Interviewer: The target is an archaeal PRC-barrel domain-containing protein: MVLELNVTERKDVITKDGKKIGTLIGANVDTKTWTVLTLVVEVFKEVIEDLKIKKSVLKAPKITLKTDIVSVVGDVVQLSVDIKELKDYI

The starting antibody Fv is: VH: EVQLVESGGGLVQPGGSLRLSCAASGFTFDDYRMHWVRQAPGKGLEWVASISLFVDSTSYADSVKGRFTISADTSKNTAYLQMNSLRAEDTAVYYCARDMKELSVPLYALDYWGQGTLVTVSS VL: DIQMTQSPSSLSASVGDRVTITCRASQSISYYFAWYQQKPGKAPKLLIYSASYLQSGVPSRFSGSRSGTDFTLTISSLQPEDFATYYCQQYGGKGHRLTFGQGTKVEIK

Designer: All the structures and binding effects here come from computation, not measurement.

Interviewer: Numbering each chain sequentially, with H: and L: marking the antibody's heavy and light chains, take leucine in place of H:Pro106 and tryptophan in place of L:Lys94. Does this mutant lose affinity?

Designer: Yes, a loss is predicted. L:Lys94 forms a salt bridge with target Glu85 and rests against Tyr89, while H:Pro106 only grazes Thr64. The mutant cannot be placed reliably on the target, so the cause is unclear.

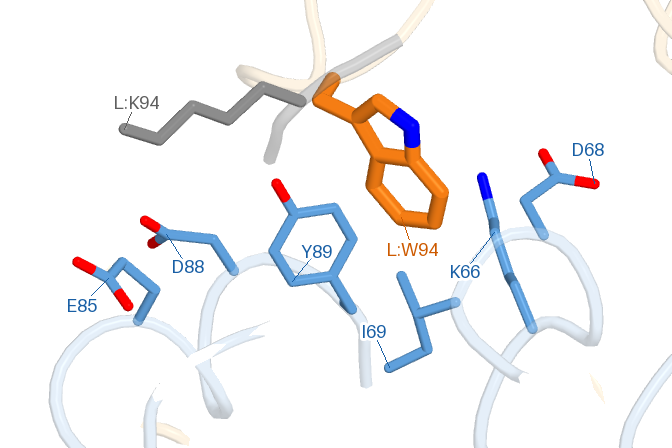
Tryptophan in place of L:Lys94 near Glu85, Asp88 and Tyr89, with the old side chain gray, the new one orange and target residues blue. Throughout, dashed lines are the polar contacts of just the one model drawn; the discussion ignores those that don't recur across predictions.

Interviewer: Would leucine in place of H:Glu102, with methionine in place of L:Ser30, make binding weaker or stronger?

Designer: Probably neither; the predictions are roughly equal. Both original residues are peripheral, with H:Glu102 brushing target Met1 and Val2, and L:Ser30 brushing Thr67. The new contacts are uncertain, and the starting sequence remains the working design.

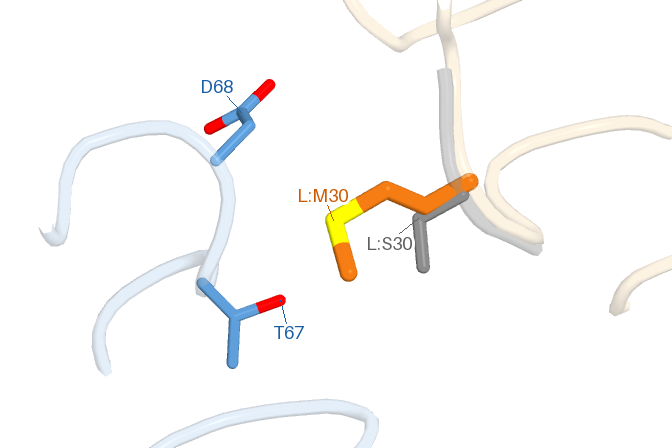
Methionine in place of L:Ser30, near target Thr67 and Asp68.

Interviewer: Should I expect a boost from tryptophan in place of L:Tyr32 and aspartate in place of L:Tyr91?

Designer: No, expect a decline. L:Tyr32 hydrogen-bonds to target Leu37 and Thr67 and lies against Lys66 and Asp68, while the L:Tyr91 backbone bonds to Lys66. With no dependable model of the mutant complex, I can't blame either substitution.

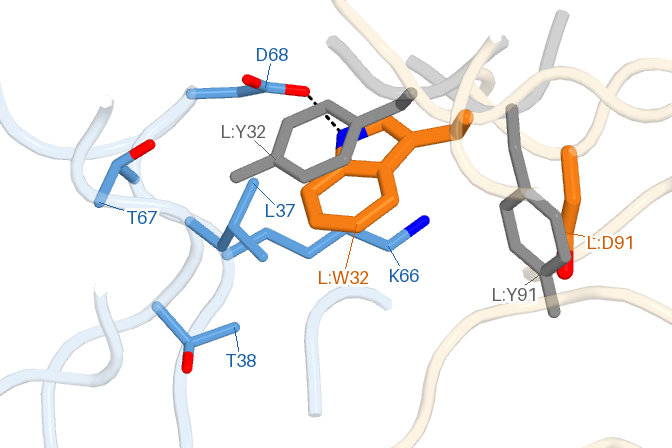
Tryptophan in place of L:Tyr32 and aspartate in place of L:Tyr91, near target Leu37, Lys66 and Thr67.

Interviewer: Give me a call on glycine in place of H:Ser104 and aspartate in place of L:Lys94: keep, cut or indifferent?

Designer: Indifferent; predicted binding is flat, so neither is adopted. H:Ser104 has no stable contact to lose, and the mutant's placement is unresolved. Tolerating a charge reversal at L:Lys94 suggests that its salt bridge to target Glu85 is dispensable.

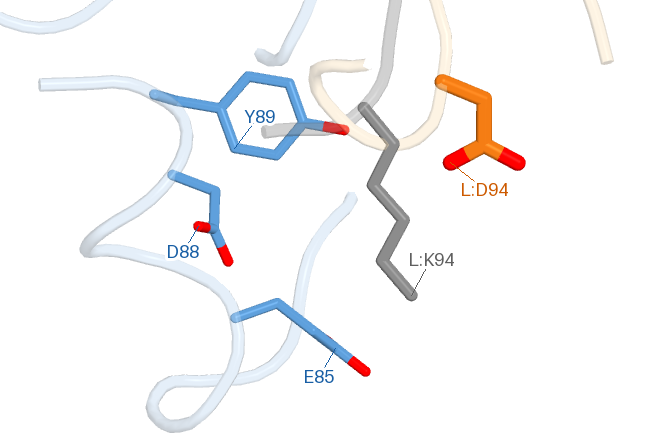
Aspartate in place of L:Lys94, near target Glu85, Asp88 and Tyr89.

Interviewer: Is tyrosine in place of H:Phe54, with asparagine in place of L:Tyr53, an upgrade or a downgrade?

Designer: A large predicted upgrade, and it becomes the working design. H:Tyr54 keeps the backbone bond to target Lys54 and adds packing and a hydrogen bond at Ile90. The smaller L:Asn53 gives up bonds to the target backbone but still bonds to Asp30 and touches Lys32. Elsewhere, H:Glu102 bonds to Val2 and H:Pro106 settles against Thr64. Either substitution could be responsible.

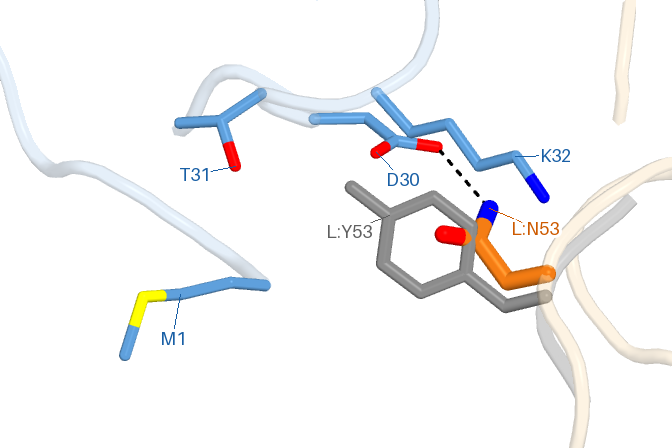
Asparagine in place of L:Tyr53, near target Met1, Asp30 and Lys32.

Interviewer: Does glycine in place of H:Ser57, with arginine in place of L:Ser52, cost affinity?

Designer: Yes, computed affinity falls. Glycine has no hydroxyl, and the bond to target Asp88 goes. The arginine trades a backbone bond to Lys32 for contact with Thr33 and a bond to Thr35. The recently gained Val2 bond and Thr64 contact also disappear, so the losses may outweigh what arginine adds.

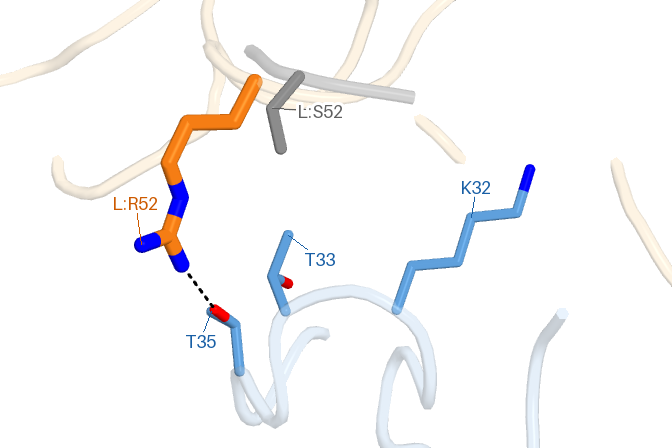
Arginine in place of L:Ser52, near target Lys32, Thr33 and Thr35.

Interviewer: Would lysine in place of H:Tyr54 and arginine in place of L:Gly92 weaken binding or strengthen it?

Designer: Weaken it greatly, by the prediction. Where glycine hardly met the target, arginine forms a salt bridge with Asp68. But the lysine, while keeping the backbone bond to target Lys54, lets go of Ile90. H:Arg33 also loses its bond to Ile90, and H:Ser57 its bond to Asp88. A new salt bridge is no guarantee of a better interface.

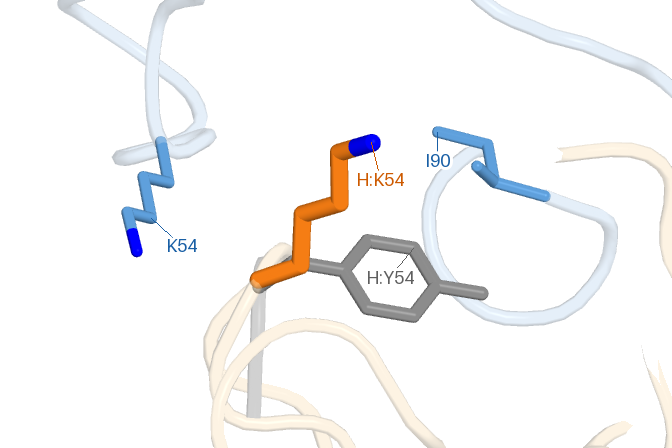
Lysine in place of H:Tyr54, near target Lys54 and Ile90.

Interviewer: Should lysine in place of L:Tyr32 and isoleucine in place of L:Tyr91 boost binding?

Designer: No, expect a steep decline. The lysine pairs with target Asp68 but forfeits the tyrosine's bonds to Leu37 and Thr67. The isoleucine loses the backbone bond to Lys66, and H:Tyr108 comes away from Thr38 and Lys66. That whole patch appears to loosen.

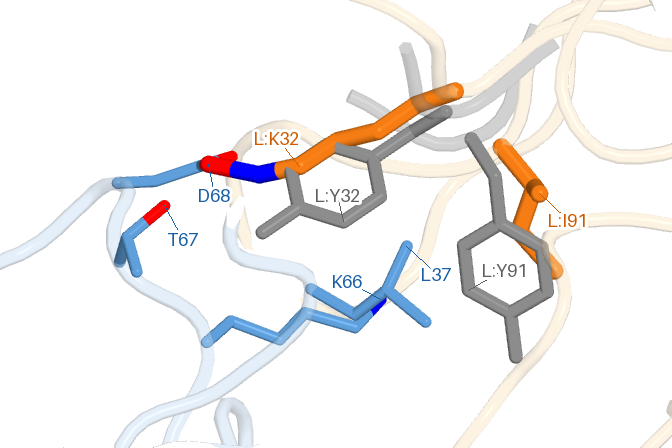
Lysine in place of L:Tyr32 and isoleucine in place of L:Tyr91, near target Leu37, Lys66, Thr67 and Asp68.

Interviewer: What's your call on aspartate in place of L:Tyr91 by itself: keep, cut or indifferent?

Designer: Keep; modelled binding improves, so it joins the working design. Aspartate retains the backbone bond to target Lys66 and adds a salt bridge to it. That apparently outweighs H:Tyr54 losing Ile90 and H:Ser57 losing its Asp88 bond. It also casts suspicion on the tryptophan that accompanied this aspartate earlier, although the background has since changed.

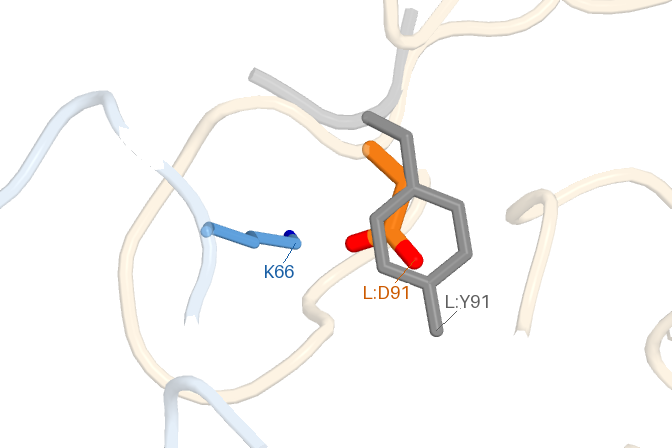
Aspartate in place of L:Tyr91, beside target Lys66.

Interviewer: Upgrade or downgrade: tryptophan in place of H:Ser104, with valine in place of L:Ile29?

Designer: A predicted upgrade, and both carry forward. Where serine made no lasting contact, the broad indole spreads over target Val40, Lys62, Ile63 and Thr64 and hydrogen-bonds to Glu4. Neither residue at L:29 holds the target, so the tryptophan is the likelier contributor, though it isn't tested alone.

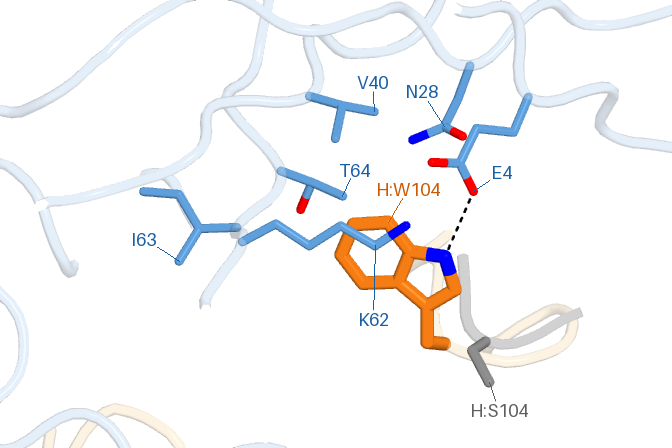
Tryptophan in place of H:Ser104, near target Glu4, Val40, Lys62, Ile63 and Thr64.

Interviewer: Does the mutant with proline in place of H:Ser57 and phenylalanine in place of L:Asn53 lose affinity?

Designer: Yes, a large loss is predicted. In the working design, the serine hydrogen-bonds to target Asp88 again, and the asparagine to Asp30 and the Met1 backbone. The replacements still touch Lys87 and Lys32 respectively, but their nonpolar side chains cannot supply those bonds, which plausibly explains the drop.

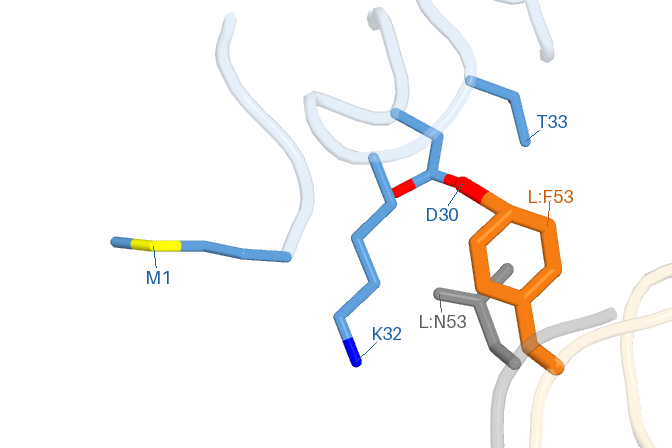
Phenylalanine in place of L:Asn53, near target Met1, Asp30 and Lys32.

Interviewer: Would glutamate in place of L:Tyr32 make binding weaker or stronger?

Designer: Much weaker, the prediction says. Glutamate gains a salt bridge with target Lys66, but loses the bonds to Leu37 and Thr67 and brings its negative charge close to Asp68. H:Trp104 also sheds part of its contact. As a lone substitution, this is the clearest sign that the tyrosine matters.

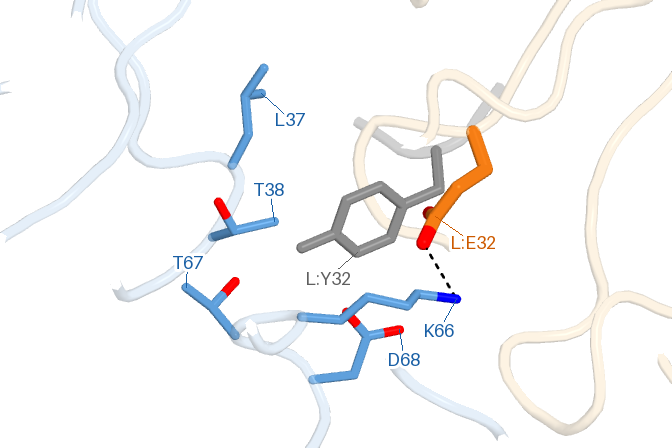
Glutamate in place of L:Tyr32, near target Leu37, Lys66, Thr67 and Asp68.

Interviewer: Should I expect a boost from tyrosine in place of H:Leu53 and isoleucine in place of H:Val55?

Designer: Yes, a boost is predicted, and both enter the working design. The tyrosine lies against target Lys54, which leucine only skimmed. Isoleucine keeps valine's hydrophobic contacts with Ile53 and Ile90, and its backbone bonds to Lys87. H:Tyr108 now reaches Ile90 too. Together, the larger side chains may fill this region better.

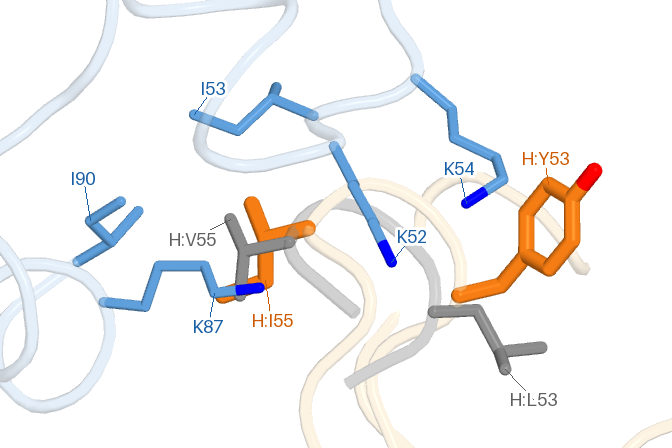
Tyrosine in place of H:Leu53 and isoleucine in place of H:Val55, near target Ile53, Lys54, Lys87 and Ile90.

Interviewer: Keep, cut or indifferent on alanine in place of H:Ile55 and histidine in place of L:Tyr31?

Designer: Cut; computed binding worsens. Histidine stays on target Thr35 and exchanges Thr33 for packing and a hydrogen bond at Leu37. Alanine loses Ile53, Ile90 and the Lys87 bond, and H:Trp104 parts from Glu4. Alanine may be too short for those isoleucines, but the two effects aren't separated.

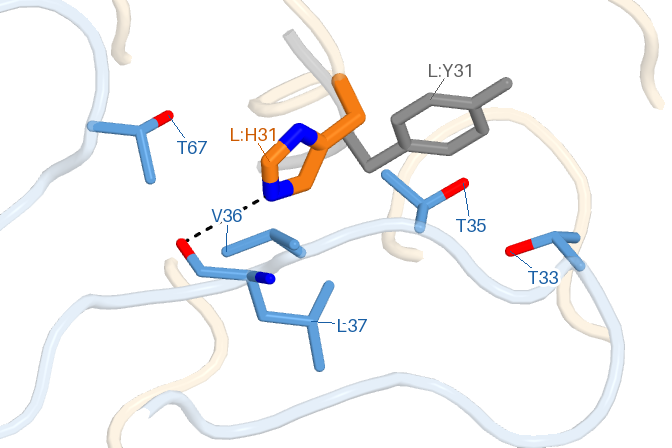
Histidine in place of L:Tyr31, near target Thr33, Thr35 and Leu37.

Interviewer: Is tyrosine in place of H:Pro106, with asparagine in place of L:Asp91, an upgrade or a downgrade?

Designer: A severe predicted downgrade. Asparagine keeps the backbone bond to target Lys66 but lacks the charge for the salt bridge. The tyrosine, despite its size, only grazes Thr64, where proline sat closely. Removing proline might also loosen the loop carrying H:Trp104 and H:Tyr108, which lose Ile63 and Ile90 respectively.

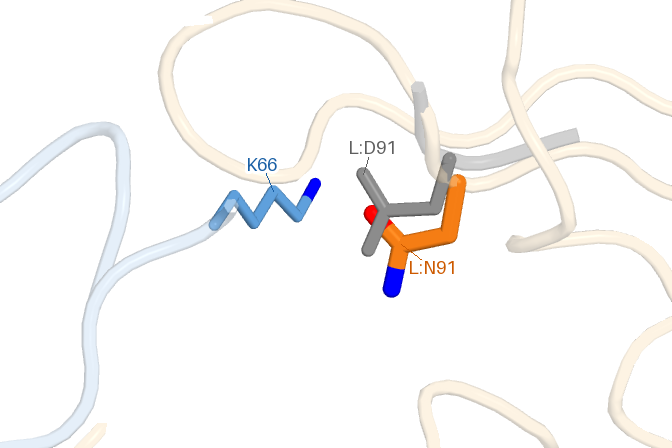
Asparagine in place of L:Asp91, beside target Lys66.

Interviewer: Is affinity lost with lysine in place of both L:Asn53 and L:Gly95?

Designer: Yes, predicted affinity drops sharply. L:Lys53 forms a salt bridge with target Asp30 but gives up the Met1 bond and the Lys32 contact. L:Lys95 touches Asp88 without glycine's backbone-to-backbone bond, and neighbouring L:His96 loses its bond to Ile90. That loop may need glycine's flexibility, though either lysine could be at fault.

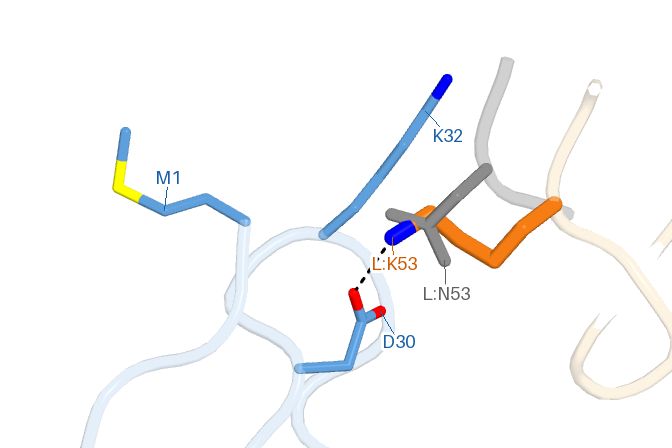
Lysine in place of L:Asn53, near target Met1, Asp30 and Lys32.

Interviewer: Which design comes out best overall?

Designer: The one carrying H:Tyr53, H:Tyr54, H:Ile55, H:Trp104, L:Val29, L:Asn53 and L:Asp91. It is predicted to bind far better than the start, with a confidently modelled interface: VH: EVQLVESGGGLVQPGGSLRLSCAASGFTFDDYRMHWVRQAPGKGLEWVASISYYIDSTSYADSVKGRFTISADTSKNTAYLQMNSLRAEDTAVYYCARDMKELWVPLYALDYWGQGTLVTVSS VL: DIQMTQSPSSLSASVGDRVTITCRASQSVSYYFAWYQQKPGKAPKLLIYSASNLQSGVPSRFSGSRSGTDFTLTISSLQPEDFATYYCQQDGGKGHRLTFGQGTKVEIK

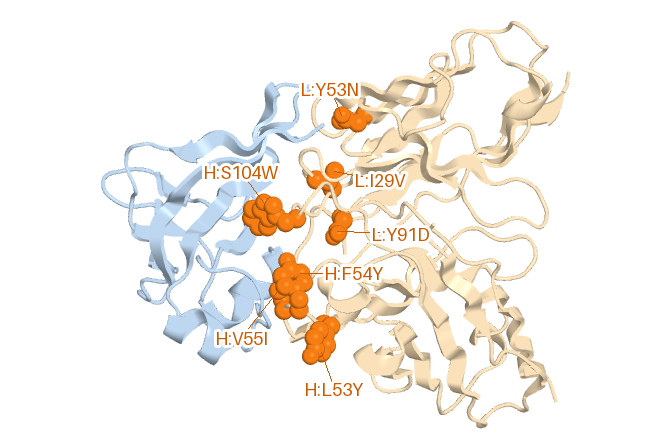
The final complex, with the target pale blue, the binder pale orange and side chains that differ from the start as orange spheres.

Interviewer: So what does this target want from a binder?

Designer: The predictions most clearly favor tyrosine at L:32, bonding to the backbone of target Leu37 and Thr67, and aspartate at L:91, pairing with Lys66. On the evidence of paired substitutions, they also favor a large aromatic at H:104 over Val40 and Lys62 to Thr64, aromatics at H:53 and H:54 near Lys54, and a branched hydrophobic side chain at H:55 against Ile53 and Ile90. At L:53, they lean toward a compact, neutral hydrogen-bonding partner for Asp30.

They argue against a charge at L:32, even one that makes a salt bridge, and less directly against phenylalanine or lysine at L:53 and alanine at H:55. H:Ser57, H:Pro106 and L:Gly95 look best left alone, since every mutant that replaces one of them is predicted to bind more weakly.